The target is an SH3 domain-containing protein: MKYIVIQSHVSNYPNPISLEKGDTVLIGNKYVGPENWNNWVYCYEERNNREGWVPEQIIHSKSKSVGFIIERYTAKELNVNVGEILVGSKELNGWIWCENVDKEAEGWVPKQNLGIS

The starting binder is a nanobody, numbered sequentially along its chain: QVQLVETGGGLVQPGGSLRLSCTASGFTGFVPASYWVRQAPGKGLEWLSGIRELGGSTSYARSVKGRFTISRDNAKNTLYLQMNSLQPDDTAVYFCVKVTPRPPYSGIIEYWGQGTQVTVSS

Co-folded model of the target and the binder:
């Protein structure tokens, strides 16, 4: 689906968590915040010593504190400016995975920063 | 609903010691970091010490390094501050804080306790 950026988004996420199917994670706190963004869980992945928010939907919990990843995921965000045209391919927890074909760049953009093009 | 409750404050003589505790409820698991912060009468907030909830690495403000020790009991979900060699300048309300980025990463979310009073009488 085509989107137009209606509000800029700039990320400052230097080492986004990146996970492969089958990776084991330690399960941390579930997000509670004013944005009403449900289904984010803070996780730690030992193999690459990475931590961050992970969509609950891609975690198969083995216990309250341990789970494994059922789908490849990266928390990489895309920096965008007002007026850019993006191609969105997936929506997750209020974010759209977008591609800017002209810049050969891709990543998550908040849905609220996008309009239908 | 999340809640942080500090205990262990009180009145102590100069040179004395206190151990503060912060018990967390409503959290379903670890967050990146926990801090101790204080506010002396008529002054701003002063960050004292932090601990990563996983791995346990610690850091301290220069004003308390060597006198204060932060620690955590993961099983009890309790944060501690051992305060030694207390002086009148340590009189303040002490707060525990849990810190996490806002999902997926932008911004900072802080969860604060109500605070506990520490008074060092001269």
């Amino acid at each position: 689906m085509k989107y137009i950026v209606i509000q800029s988004h700039v990320s400052n996420y230097p080492n986004p968590i990146s996970l492969e199917k089958g990776d084991t994670v330690l399960i941390g706190n579930k997000y509670v915040g004013p944005e009403n963004w449900n289904n984010w869980v803070y996780c730690y992945e030992e193999r690459n010593n990475r931590e961050g928010w992970v969509p609950e939907q891609i975690i198969h919990s083995k216990s309250k504190s341990v789970g494994f990843i059922i789908e490849r995921y990266t928390a990489k965000e895309l920096n965008v400016n007002v007026g850019e045209i993006l191609v969105g391919s997936k929506e997750l927890n209020g974010w759209i995975w977008c591609e800017n074909v002209d810049k050969e760049a891709e990543g998550w953009v908040p849905k609220q920063n996008l309009g239908i093009s | 609903q999340v809640q942080l409750v500090e205990t262990g404050g009180g009145l102590v003589q100069p040179g004395g010691s206190l151990r503060l505790s912060c018990t967390a409820s409503g959290f379903t698991g670890f967050v990146p970091a926990s801090y101790w912060v204080r506010q002396a009468p008529g002054k701003g907030l002063e960050w004292l010490s932090g601990i990563r909830e996983l791995g346990g690495s610690t850091s301290y403000a220069r004003s308390v390094k060597g006198r204060f020790t932060i620690s955590r009991d993961n099983a009890k979900n309790t944060l501690y501050l051992q305060m030694n060699s207390l002086q009148p300048d340590d009189t303040a309300v002490y707060f525990c804080v849990k810190v996490t980025p806002r999902p997926p990463y932008s911004g900072i979310i802080e969860y604060w306790g109500q605070g506990t009073q520490v008074t060092v009488s001269s």

Every structure and effect described here is a computed prediction, unconfirmed by experiment.

## Design 1: P101D

The binder's Pro101, in CDR3, rests against target Tyr42 and hydrogen-bonds through its backbone to target Trp53. What P101D does to predicted binding is weaken it. The variant has no reliable pose, so the cause is unclear, though losing proline's stiffness may contribute. The starting design remains the incumbent, the best so far.

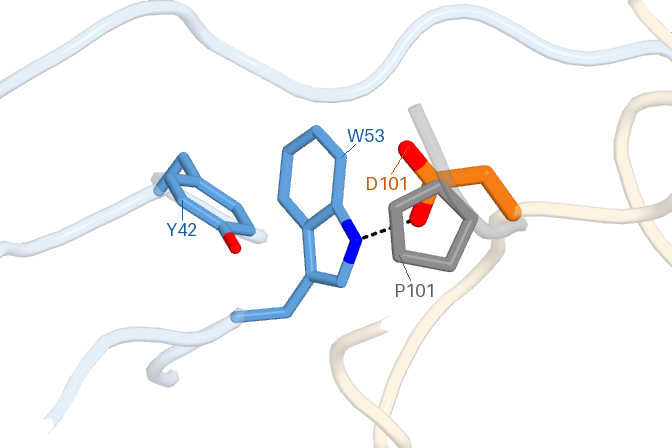
P101D beside target Tyr42 and Trp53, with the old side chain in gray, the new one in orange and target residues in blue. In every panel, a dashed line is a polar contact in that particular model; the text goes by what most predictions agree on, which may be fewer bonds.

## Design 2: R52S

In CDR2, Arg52 forms a salt bridge with target Glu51. In the R52S variant, the modelled interaction is weakened, and the swap is dropped. No clear binding mode emerges, but a short, neutral serine presumably cannot replace the charge pair.

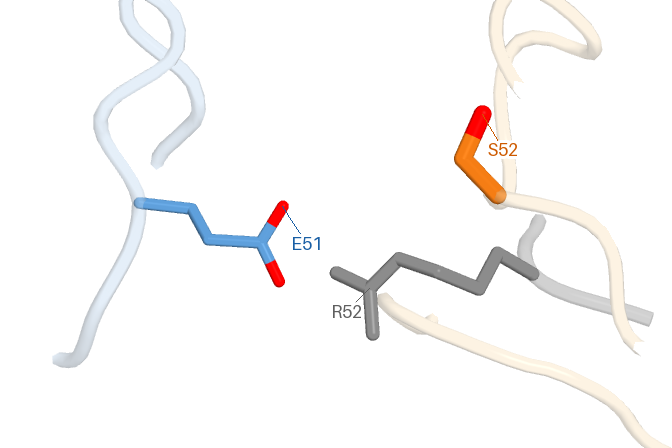
R52S beside target Glu51.

## Design 3: T28V

Thr28, in CDR1, hydrogen-bonds to target Asn29 and the backbone of target Lys30. The computed binding call for T28V is a loss, so threonine stays. The variant's placement is uncertain. Valine is similar in size, which points to the missing hydroxyl as a likely cause.

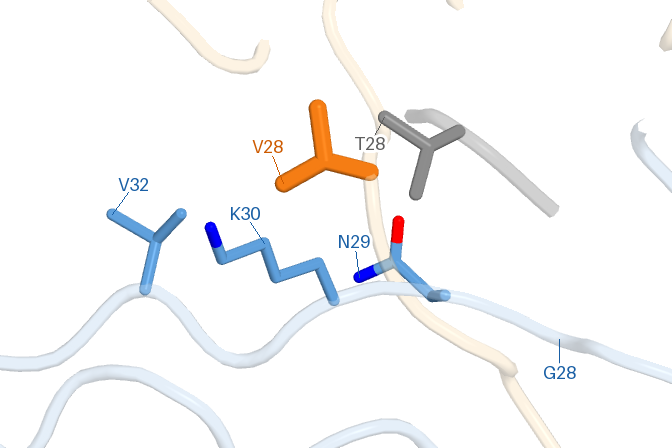
T28V laid onto the incumbent's pose, near target Asn29 and Lys30.

## Design 4: P103D

CDR3's Pro103 nestles among the target's aromatic Tyr31, Trp37, Trp40 and Trp53. The predicted effect of P103D is strongly unfavorable for binding, and the incumbent stands. No dependable pose results, plausibly because burying a carboxylate among these rings strips it of water with little in return.

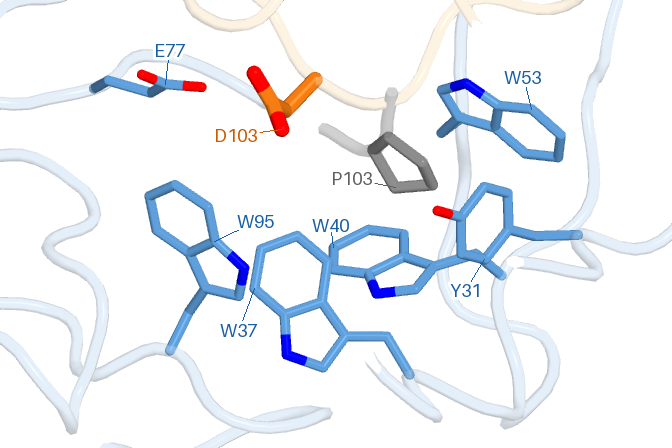
P103D overlaid on the incumbent's pose, among target Tyr31, Trp37, Trp40 and Trp53.

## Design 5: Y111G

Further along CDR3, Tyr111 hydrogen-bonds to the backbone of target Val32. The Y111G swap reduces predicted affinity and is set aside. The new contacts are uncertain, but glycine removes the whole side chain and may loosen the loop's base.

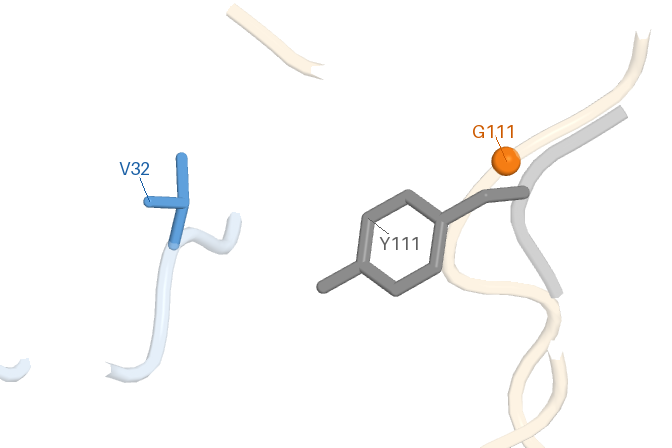
Y111G placed on the incumbent's pose, beside target Val32.

## Design 6: G55I and P101D

Gly55, in CDR2, has no consistent target contact, while binder Pro101 meets target Tyr42 and Trp53. What G55I and P101D together do to modelled binding is strengthen it, making this the incumbent.

Ile55 now lies against target Tyr44, Asp101 hydrogen-bonds to target Trp53, and the nanobody shifts. Binder Phe30, Arg52 and Leu54 pick up contacts with target Asn29, Asn49 and Cys43, respectively, while binder Phe27 and Thr28 let go of Asn29. Only G55I separates this from design 1, so isoleucine helps when Asp101 is present, probably through hydrophobic packing. Whether the aspartate itself helps here is unresolved.

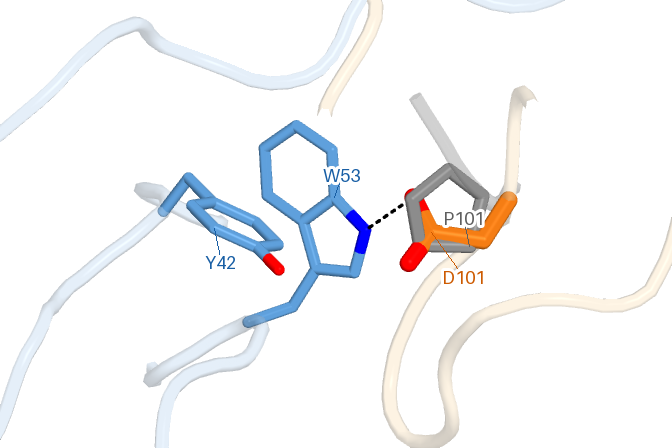
P101D, one of the paired swaps, with target Tyr42 and Trp53.

## Design 7: F30R

Phe30, in CDR1, sits against target Asn29 and Tyr42. In the F30R variant, the predicted interaction is greatly weakened, so phenylalanine stays. Arginine only grazes Asn29, suggesting that a flexible, charged chain is a poor substitute for a flat ring beside Tyr42.

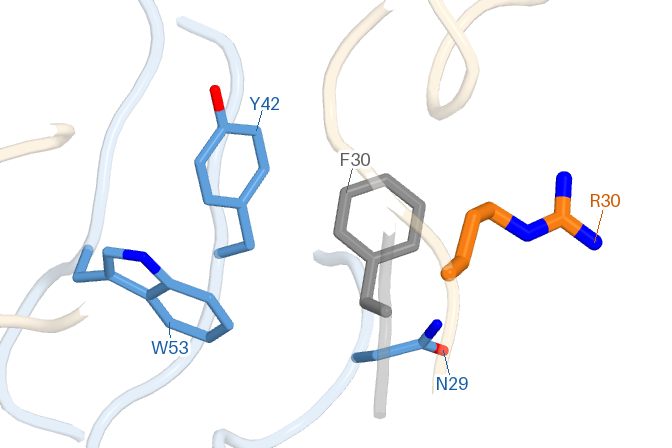
F30R with target Asn29, Tyr42 and Trp53.

## Design 8: R52G and P104G

Binder Arg52 engages target Asn49 and Glu51, and CDR3's Pro104 fits against target Trp40, Ala75, Glu77, Trp95 and Trp108. The computed binding call for R52G with P104G is a large loss, and neither is kept. There is no trustworthy pose. Losing either the salt bridge or the proline's packing could be responsible, and this design cannot separate them.

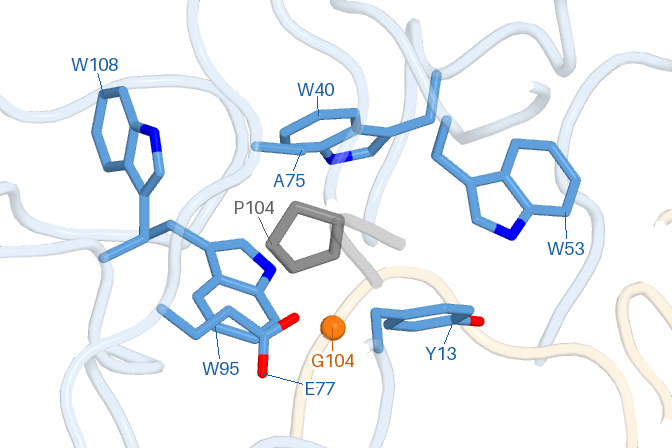
P104G, one of the paired swaps, with target Trp40, Ala75, Glu77, Trp95 and Trp108.

## Design 9: S106P

Ser106, in CDR3, just brushes target Tyr13. The modelled effect of S106P is highly unfavorable for binding, so serine remains. Proline reaches target Gly52, but neighboring binder Tyr105 loses its packing and hydrogen bond with target Pro14. The rigid ring may force this stretch of loop out of position.

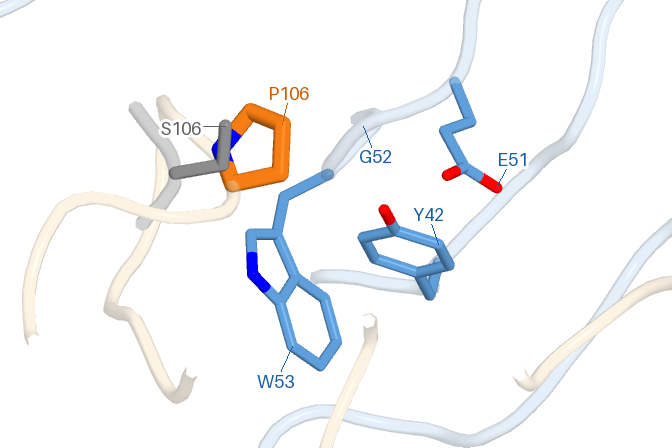
S106P near target Tyr42, Glu51, Gly52 and Trp53.

## Design 10: R52N

Binder Arg52 hydrogen-bonds to target Asn49 and pairs with target Glu51. The R52N swap sharply reduces expected affinity and is discarded. The complex has no well-defined arrangement. Asparagine can form hydrogen bonds, but like serine and glycine it lacks the reach and positive charge that seem to matter here.

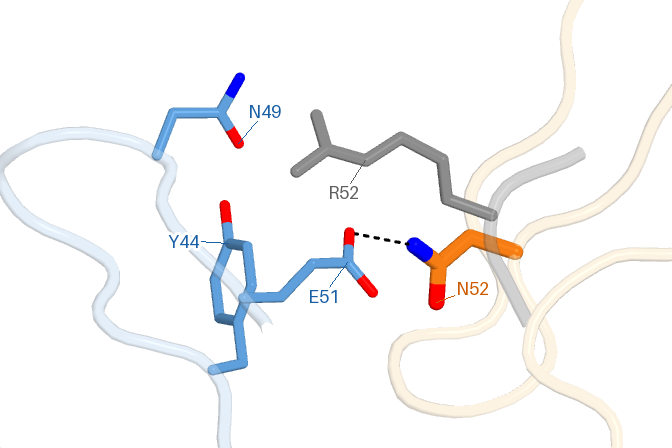
R52N with target Tyr44, Asn49 and Glu51.

## Design 11: P103S

Binder Pro103 still occupies the target's cluster of Tyr31, Trp37, Trp40 and Trp53. What P103S does to predicted binding is weaken it severely, and the incumbent holds. No convincing pose appears. Since serine is neutral, aspartate's charge was probably not the whole problem in design 4.

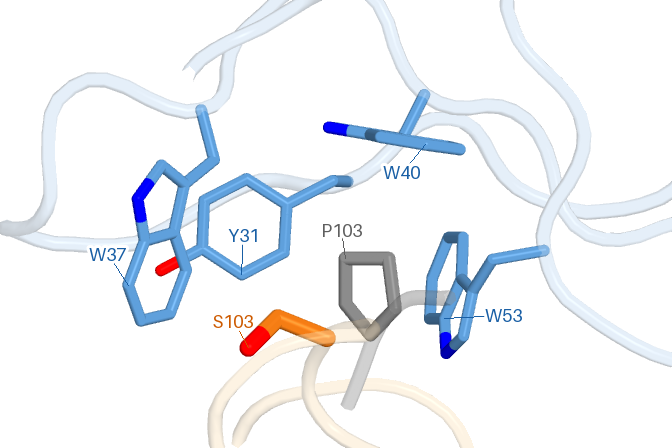
P103S among target Tyr31, Trp37, Trp40 and Trp53.

## Design 12: P32M

CDR1's Pro32 leans on target Tyr42. In the P32M variant, the computed interaction is much weaker, so proline is retained.

Methionine hardly meets Tyr42, and changes spread to CDR3. Binder Asp101 and Tyr105 lose hydrogen bonds to target Trp53 and Pro14, respectively, and binder Arg102 switches its salt bridge from target Glu77 to Glu35. A compact proline may help seat both loops.

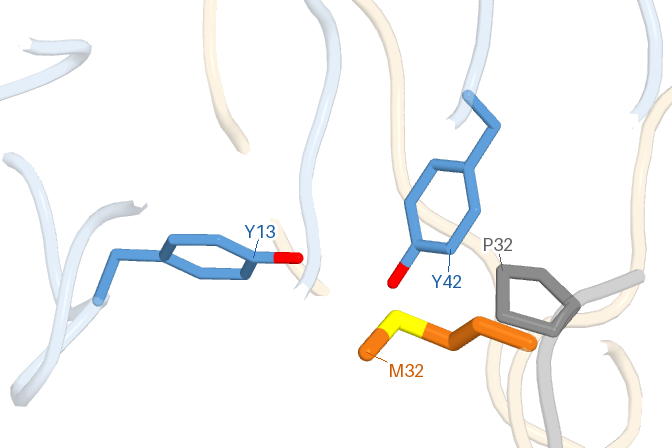
P32M beside target Tyr13 and Tyr42.

## Design 13: R102G

Arg102, in CDR3, lies along target Tyr31, Trp37 and Trp95 and forms a salt bridge with target Glu77. The predicted binding call for R102G is a gain, and the variant becomes the incumbent.

Glycine only skims target Tyr31 and Trp53. However, the backbone of binder Ser106 now hydrogen-bonds to Glu77, and binder Arg52 adds a hydrogen bond to the backbone of target Asn49. Less bulk and more flexibility may let the loop settle, outweighing the lost contacts.

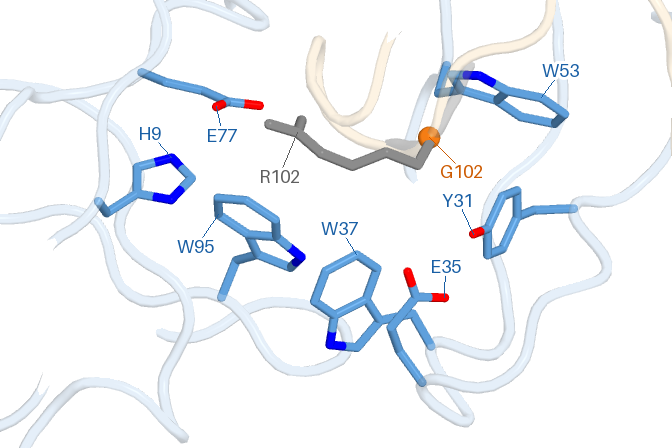
R102G with target Tyr31, Trp37, Trp53, Glu77 and Trp95.

## Design 14: F30N and Y105N

Binder Phe30 touches target Asn29 and Tyr42. CDR3's Tyr105 rests on target Tyr13, Pro14 and Pro16, with hydrogen bonds to target Ser11, Pro14 and Glu77. The computed effect of F30N with Y105N is very unfavorable for binding, and both are dropped.

Asn30 moves to target Tyr31, Val32 and Trp53. Asn105 keeps Tyr13 and Glu77 and bonds to the backbone of target Ala75, while binder Ser106 loses a hydrogen bond to Glu77. Design 7 makes the loss of Phe30's ring a suspect, but neither swap is isolated here.

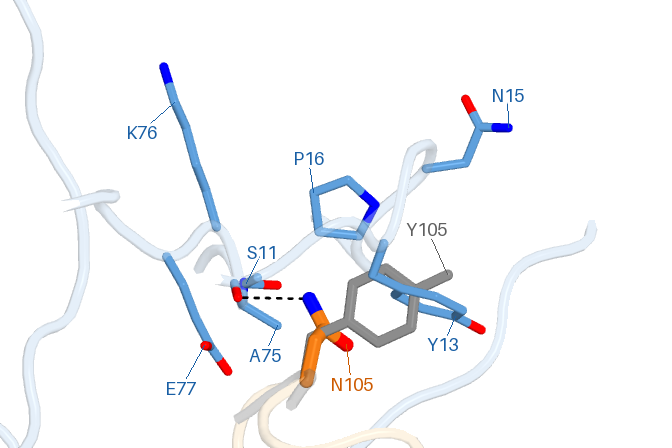
Y105N, one of the paired swaps, near target Ser11, Tyr13, Pro16, Ala75 and Glu77.

## Design 15: P103V

Binder Pro103 remains surrounded by target Tyr31, Trp37, Trp40 and Trp53. The P103V swap greatly reduces predicted affinity and is not kept. The variant cannot be placed reliably. With charged, polar and hydrophobic replacements all faring poorly, proline's ring shape or backbone constraint is probably what counts.

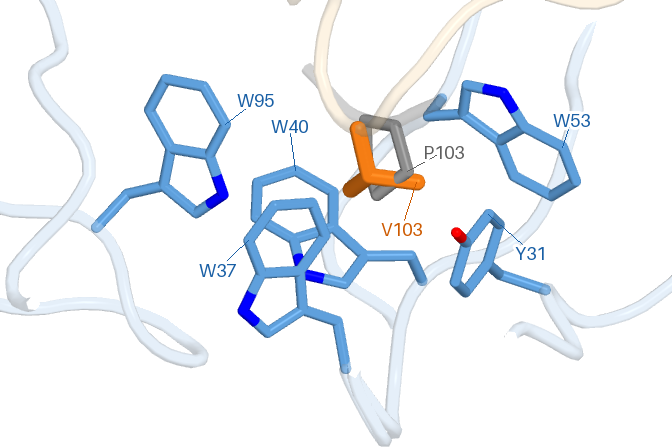
P103V among target Tyr31, Trp37, Trp40, Trp53 and Trp95.

## Design 16: Y105A

Binder Tyr105 contacts target Tyr13, Pro14 and Pro16, and its backbone hydrogen-bonds to target Ser11 and Glu77. What Y105A does to modelled binding is strengthen it, giving a new incumbent.

Alanine preserves those backbone bonds and tucks against target Tyr13 and Ala75. Binder Asp101 also gains packing and a hydrogen bond with Tyr13. The backbone seems to do the essential work at position 105, and a small nonpolar side chain may allow a closer fit.

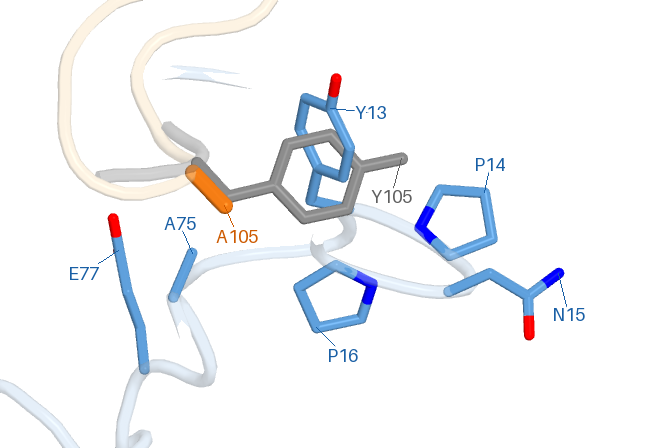
Y105A with target Tyr13, Pro14, Pro16, Ala75 and Glu77.

## What this target wants

Design 16 is the best overall, carrying G55I, P101D, R102G and Y105A. Its predicted binding is far better than the starting design's, though confidence in the modelled interface is moderate.

Its sequence is: QVQLVETGGGLVQPGGSLRLSCTASGFTGFVPASYWVRQAPGKGLEWLSGIRELIGSTSYARSVKGRFTISRDNAKNTLYLQMNSLQPDDTAVYFCVKVTDGPPASGIIEYWGQGTQVTVSS

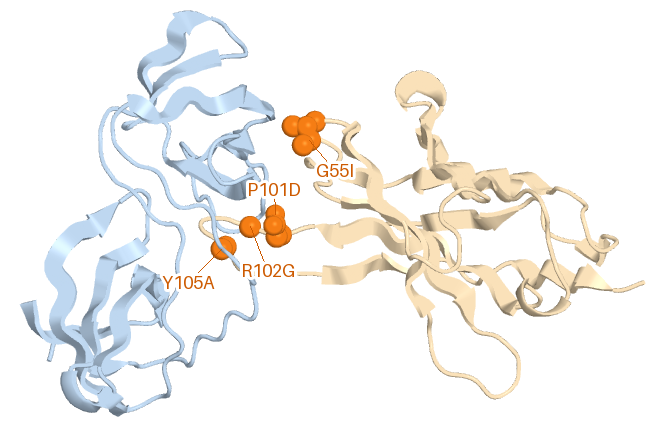
The final complex, with the target in pale blue, the binder in pale orange and the side chains changed from the start as orange spheres.

The predictions favor a binder whose CDR3 sets prolines against the target's tryptophan-rich surface. The evidence is strongest for Pro103. Pro104 packs broadly too, but is only tested alongside another swap. Around target Tyr42 and Tyr44, the favored binder offers an aromatic Phe30, a compact Pro32 and hydrophobic Leu54 and Ile55, while its long, positive Arg52 reaches target Asn49 and Glu51.

Elsewhere in CDR3, the predictions prefer small residues: glycine at 102, alanine at 105 and serine at 106, the last two hydrogen-bonding to target Glu77. Binder Asp101 bonds to target Tyr13 and Trp53, but fares well only in designs that also carry Ile55. The changes to avoid are replacing Pro103, taking away Arg52's reach and charge, and putting a polar side chain at 30, a long one at 32 or a proline at 106.